The starting design was a 70-residue minibinder against a UDP binding domain-containing protein from an unclassified Streptomyces.

Target sequence (possibly one domain of the protein): MVDLAREQVGGNLGGQRITIWGAAFKPDTDDIRDSPALVVAQRLHELGASVTVTDPQALDNARKLHPELDYVDDPIAAVQDADLLLHLTEWPQFSHVDPHRLAARTAIPRVVDGRGTLDPVTWREAGWTFCVLGRP

Starting design: SPRNRNLSLAAIVAAVAIIFIEELEKELRREEENGGGGDEDDEEYRRELEDELEELERFLEELERELRDD

Modelled complex:
Amino acid sequence: MVDLAREQVGGNLGGQRITIWGAAFKPDTDDIRDSPALVVAQRLHELGASVTVTDPQALDNARKLHPELDYVDDPIAAVQDADLLLHLTEWPQFSHVDPHRLAARTAIPRVVDGRGTLDPVTWREAGWTFCVLGRP
Amino acid sequence: SPRNRNLSLAAIVAAVAIIFIEELEKELRREEENGGGGDEDDEEYRRELEDELEELERFLEELERELRDD
């Protein structure tokens, strides 16, 4: 089962613009060690996606370690023309962003919450397709 | 239907879930290599990782069914 899914998805994400909110392994640090956000970012880039990363504190460290990715300081500007937003470090700054303003900047307003800290009702009312990773 | 920027959400979410599954599998291997048996706290942590892995695998199986139906 998992091996078949890996074959289907391990093909190519070329043409997808994916924005990742997060680089630090947890909020309130610039520490990127064992960061799930950067593991996901690097792997999606290896699959062919155009990956943009934003984080309030850790971008300098992330850029040194993964210079092949794109980095943007402003989380709203980071989703410009994005096909998918992945929320992967649960900074309070991200949950305070207005999802209506954010949706207007995207190509397709789709979000996956990998941390379960965004409010699904608020985001869906703003027009987002909203998924929490691991939950139907 | 046009597919360039509209790759299905299910396909992209499946890719992310697979990446997380791979990271959990690596963490379980690290726990085996570091001799994480016998201690109750280590066994509880391993059980939590295994439960999370099972949940993501079920989630991925549901997404695969959606992809086949499209």

All structures and outcomes were computed, not measured, with each mutation judged by how a structure prediction model rated the interface.

The binder's first helix laid Ile12, Val16, Ile19 and Phe20 on a largely hydrophobic target surface including Val40, Leu84, Leu86, Leu88 and Leu133. From its second helix, Phe59 rested on target Cys131, Leu133, Gly134 and Arg135. Each mutant was made from the best design so far, called the parent sequence.

## Mutant 1: E22D

Binder Glu22, in the first helix, formed salt bridges with target Arg6 and Arg43. Shortening it to aspartate was predicted to be neutral, and the parent sequence was kept. Asp22 retained both bridges, suggesting that either acid could reach the arginines.

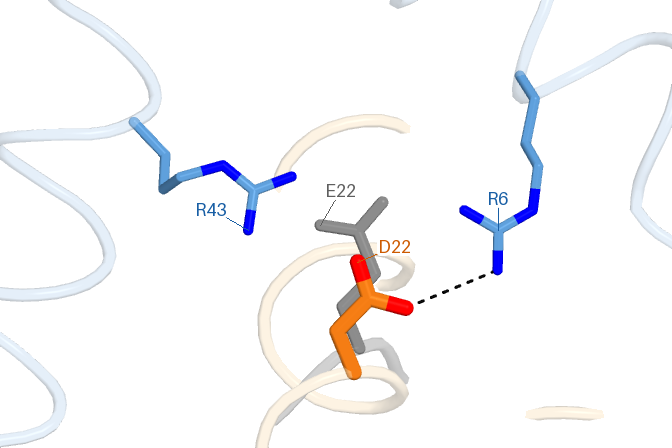
E22D with target Arg6 and Arg43, showing the old side chain in gray, the new one in orange and target residues in blue. Only one of the repeated predictions is pictured each time, with dashes for its possible hydrogen bonds; the text counts only contacts that most of the models share.

## Mutant 2: I21M/E23K/E61R

Binder Glu23 touched target Val39, and Glu61 touched target Met1, while Ile21 had no consistent partner. The mutant was predicted to bind more weakly and was dropped. It could not be placed reliably on the target. Two acid-to-base swaps may have been unfavorable near the target's arginines, but no single mutation could be blamed.

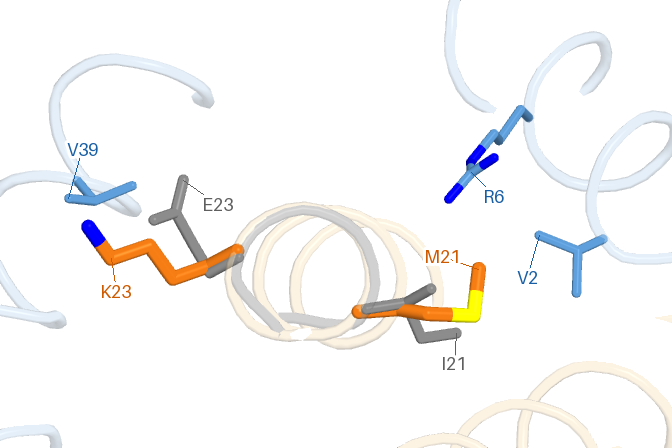
E23K and I21M laid onto the parent's pose, with target Val2, Arg6 and Val39.

## Mutant 3: E57N/E61V

In the binder's second helix, Glu57 had no lasting contact and Glu61 lay against target Met1. Predicted affinity was essentially unchanged, so the parent sequence stayed. Neither new residue engaged the target, suggesting that the Met1 contact was dispensable. Elsewhere, binder Arg30 gained a salt bridge with target Asp34.

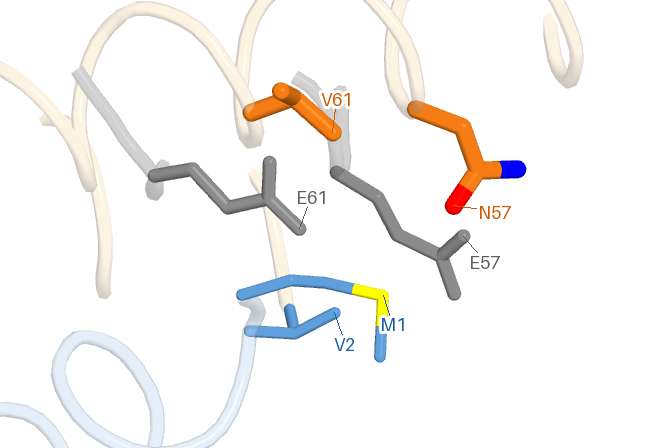
E61V and E57N with target Met1 and Val2.

## Mutant 4: I18R/F20M

In the first helix, binder Ile18 contacted target Ala5 and Arg6, and Phe20 contacted target Val40, Leu88 and Leu133. The modelled interface improved, and this became the parent sequence. Arg18 had no stable partner, and Met20 kept only target Val40. Flexible methionine may have fitted more easily than a rigid ring, but the contacts did not explain the gain.

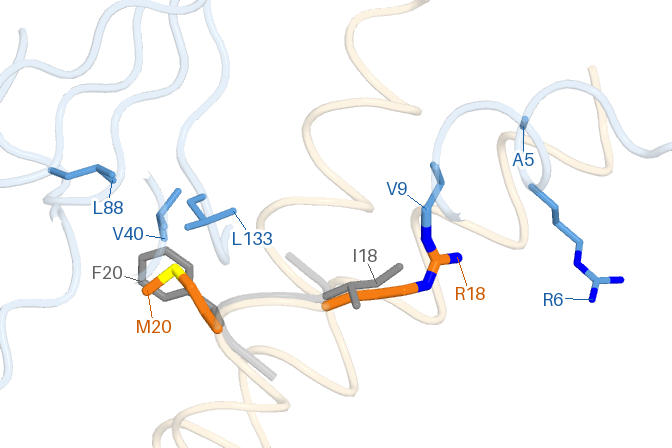
F20M and I18R with target Ala5, Arg6, Val9, Val40, Leu88 and Leu133.

## Mutant 5: R3H/L7N

Binder Arg3, in the opening loop, had no regular contact, while Leu7 touched target Gln16 and made a backbone hydrogen bond to target Arg110. The pair was predicted to be neutral and was not kept. Neither His3 nor Asn7 held a contact, so Leu7 had probably contributed little.

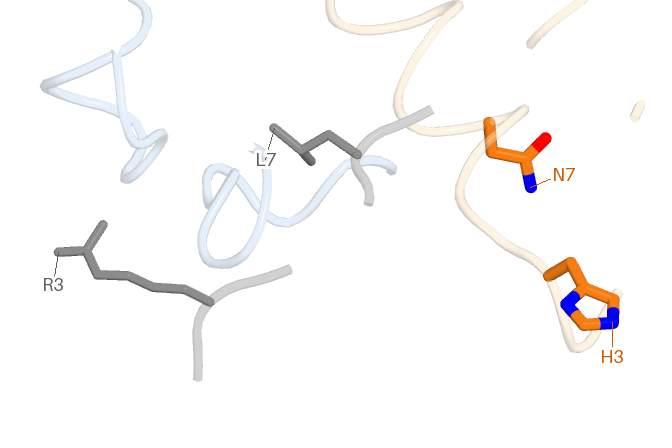
L7N and R3H, with the old binder laid onto the new pose and no target residue near enough to draw.

## Mutant 6: L9Y/A15L/D51R

Binder Leu9 lay against target Arg110 and Thr129. Ala15 in the first helix and Asp51 in the second had no consistent partners in this parent. Predicted affinity increased, and all three mutations were carried forward.

Tyr9 spread over target Leu84, Arg110 to Val112, and Thr129 to Cys131, hydrogen bonding to the backbones of Val111 and Cys131. Leu15 reached target Leu47, while Arg51 stayed free. Fuller packing by the larger side chains was a plausible cause, though their contributions were not separated.

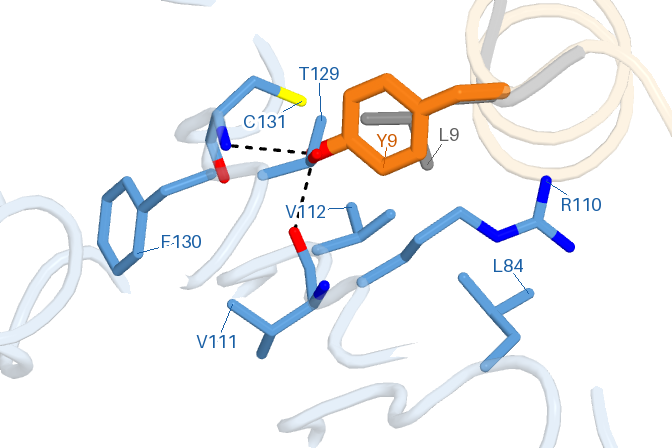
L9Y with target Leu84, Arg110, Val111, Val112, Thr129, Phe130 and Cys131.

## Mutant 7: E23H

Binder Glu23, in the first helix, touched target Val39 and formed a salt bridge with target Arg43. With histidine there, the design was predicted to bind much more tightly and became the parent sequence. His23 settled against target Phe25 and Pro36. Its ring probably suited these cyclic side chains well enough to outweigh the lost salt bridge.

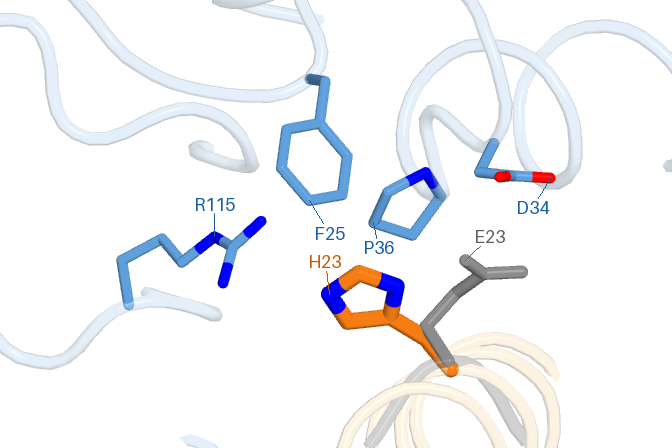
E23H with target Phe25, Asp34, Pro36 and Arg115, the old binder laid onto the new pose.

## Mutant 8: S8K/L15A/L67I

Binder Ser8 grazed target Val9 and Gln16, Leu15 now rested on target Ala5, and Leu67 met target Gln8. The modelled interface deteriorated, and the mutations were discarded. Lys8 and Ile67 kept their predecessors' contacts, but Ala15 hardly reached target Ala5, and binder Tyr9 lost target Val112. Lost bulk at position 15 was a likely cause, although it was not tested alone.

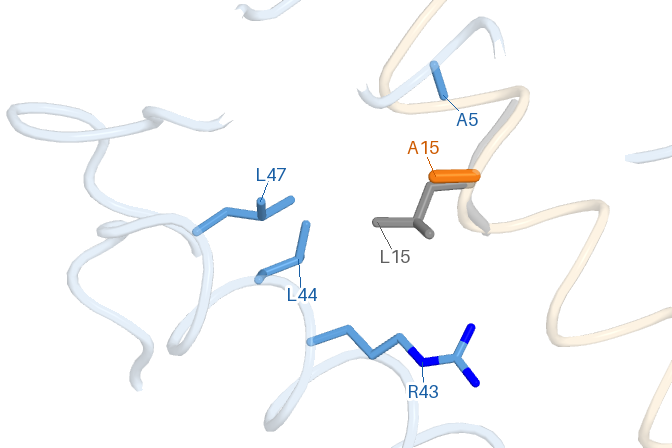
L15A with target Ala5, Arg43, Leu44 and Leu47.

## Mutant 9: Y9R

Binder Tyr9 lay on the target's strands at Leu84, Arg110 and Val112. Arginine was predicted to be deleterious, so tyrosine stayed. Arg9 touched target Arg110 and Thr129 but lost both hydrophobic partners. Poorer packing and a positive charge beside Arg110 could each have contributed.

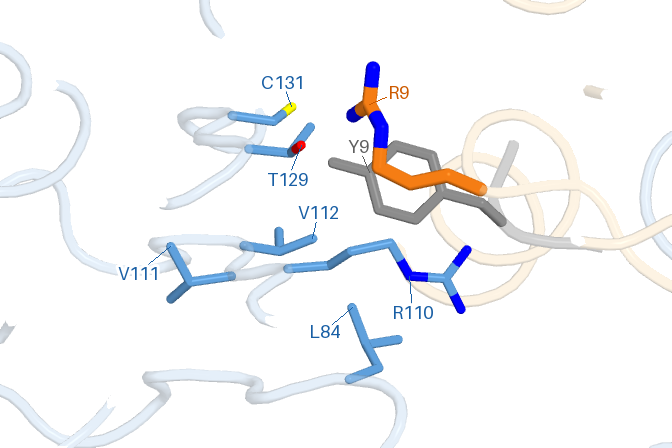
Y9R with target Leu84, Arg110, Val111, Val112, Thr129 and Cys131.

## Mutant 10: R5W/I19F

Binder Arg5 formed a salt bridge with target Asp83 but sat near the like charge of target Arg110. Ile19 contacted the target helix at Pro36, Val39, Val40 and Arg43. Predicted affinity held about level, and the parent sequence was retained. Trp5 moved to target Cys131, and Phe19 to target Arg43, Leu44 and Leu47. The new packing may simply have offset what was lost.

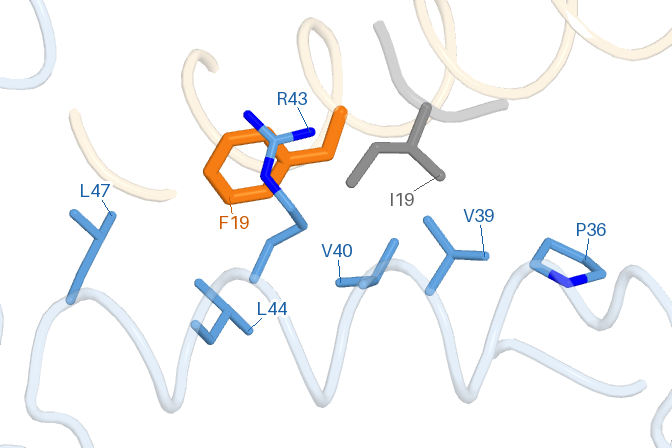
I19F with target Pro36, Val39, Val40, Arg43, Leu44 and Leu47.

## Mutant 11: E27W/L67Y

Binder Glu27, in the first helix, brushed target Phe25, and Leu67, in the second, touched target Gln8. This mutant was predicted to bind more weakly and was set aside. Trp27 lay against target Phe25, Tyr67 switched to target Leu4, and the binder shifted. Accommodating two large rings may have disturbed the overall fit.

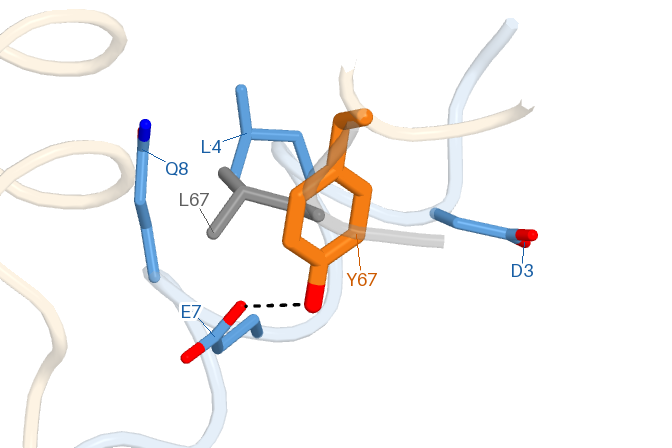
L67Y with target Asp3, Leu4, Glu7 and Gln8.

## Mutant 12: H23Q

Binder His23 sat against target Phe25 and Pro36. Predicted affinity decreased with glutamine, and histidine was kept. Gln23 held Pro36 but lost Phe25. Since glutamate had also fared worse than histidine, the ring itself seemed to matter, beyond any benefit from removing a negative charge.

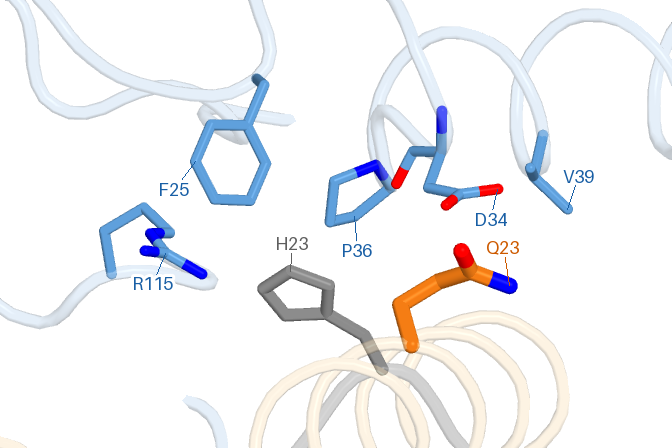
H23Q with target Phe25, Asp34, Pro36, Val39 and Arg115.

## Mutant 13: L67V

Near the binder's C-terminus, Leu67 rested on target Gln8. Valine left the modelled interface about as it was and was not adopted. Val67 made the same contact, so a smaller aliphatic side chain apparently sufficed.

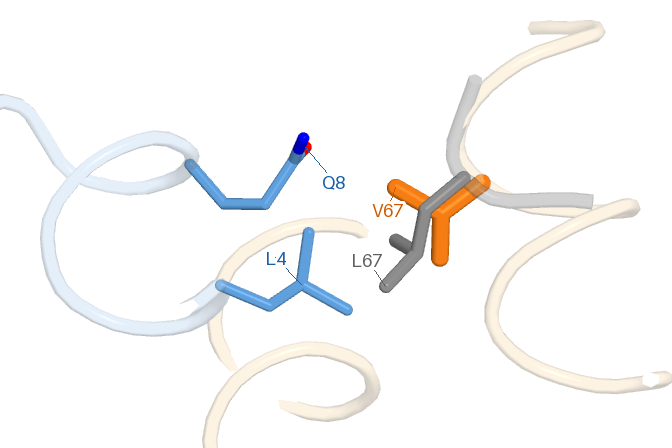
L67V with target Leu4 and Gln8.

## Mutant 14: Y9L/A11Q

Binder Tyr9 contacted target Leu84, Arg110 and Val112, and Ala11 contacted target Gln8 and Val9. Together the mutations were predicted to be neutral, leaving the parent sequence in place. Leu9 kept only target Leu84, Gln11 had no firm partner, and the binder repositioned. Tyrosine thus appeared replaceable in this setting, perhaps because leucine, unlike arginine, preserved hydrophobic packing without adding charge.

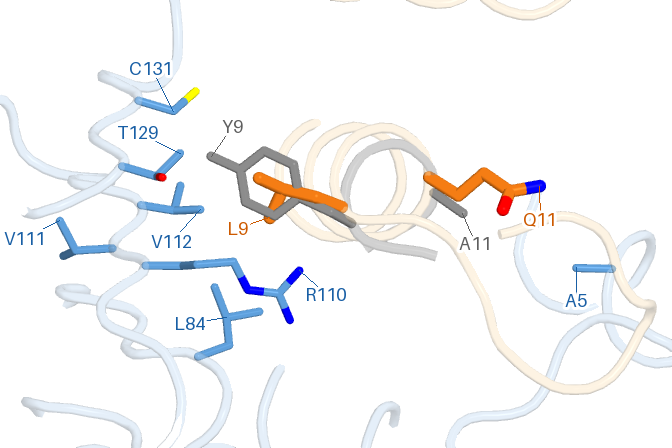
Y9L and A11Q with target Ala5, Leu84, Arg110, Val111, Val112, Thr129 and Cys131.

## Mutant 15: I12H/A17W/E27M

Binder Ile12 nestled among target Leu13, Leu44 and Leu84. Ala17 touched target Leu133, and Glu27 skimmed target Phe25. Predicted affinity decreased sharply, and the mutant was dropped.

His12 kept only target Leu84, Trp17 met target Val112 and Leu133, and Met27 reached target Asp34. Binder Met20 also lost its contact with target Pro36. A polar ring among leucines was probably costly, although crowding by tryptophan or the change at position 27 could have contributed.

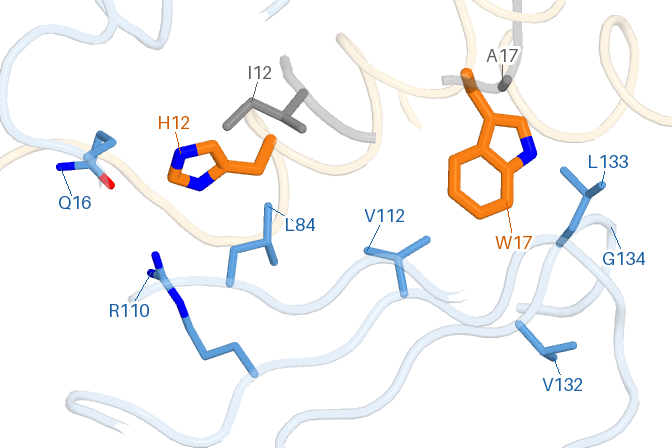
I12H and A17W with target Gln16, Leu84, Arg110, Val112, Val132, Leu133 and Gly134.

## Mutant 16: A10K

Binder Ala10, in the first helix, had no persistent target contact. Lysine was predicted to be beneficial and was kept. Lys10 had no partner either, but binder Arg18 gained packing against target Leu4 and a hydrogen bond to target Gln8. The effect may have been indirect, as no contact at position 10 explained it.

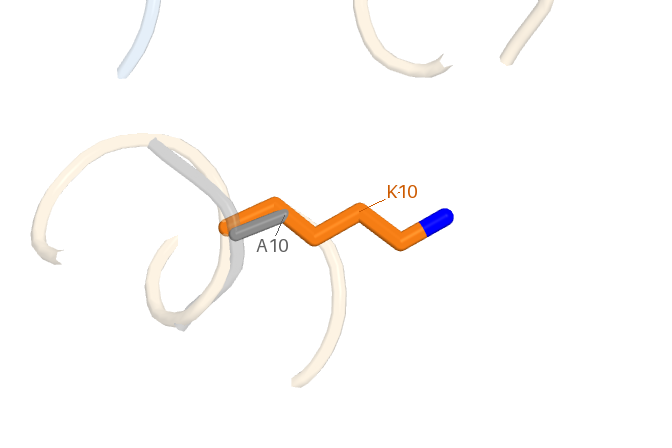
A10K, with no target residue near enough to draw.

## The final design

Mutant 16 was the best design, carrying L9Y/A10K/A15L/I18R/F20M/E23H/D51R. It was predicted to bind much more tightly than the starting design, with a confidently modelled interface.

Final sequence: SPRNRNLSYKAIVALVARIMIEHLEKELRREEENGGGGDEDDEEYRRELERELEELERFLEELERELRDD

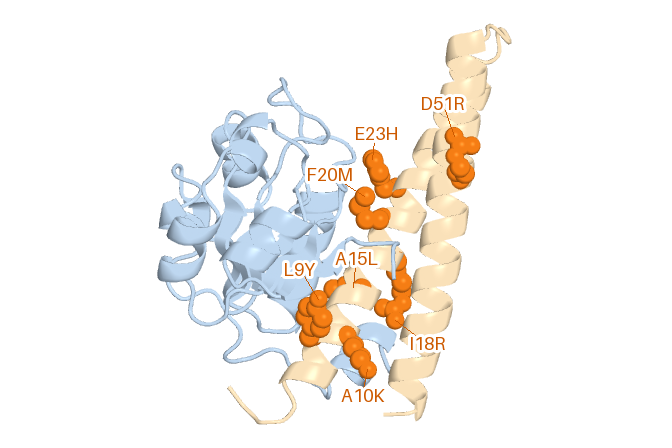
The final complex, with the target in pale blue, the binder in pale orange and side chains that differ from the start as orange spheres.

## What the target wanted

The predictions favored a hydrophobic face on the binder's first helix. Ile12 sat among target Leu13, Leu44 and Leu84, and Val16 on target Val40 and Leu133. Binder Leu15 and Ile19 lined the target helix between Pro36 and Leu44, while Met20 reached target Pro36, Arg115 and Leu133. From the second helix, Leu56 and Phe59 also covered target Leu133, though neither was varied.

The clearest preference was for histidine over glutamate or glutamine at binder position 23, beside target Pro36. Position 9 suited an uncharged side chain, tyrosine or leucine, on the target's strands. Position 22 accepted either acid, and position 67 either leucine or valine.

The predictions disfavored arginine at binder position 9, next to target Arg110. Less certainly, because the mutations came in groups, they argued against a polar residue at 12, shrinking 15, large aromatics at 17, 27 and 67, and positive charges at 23 and 61.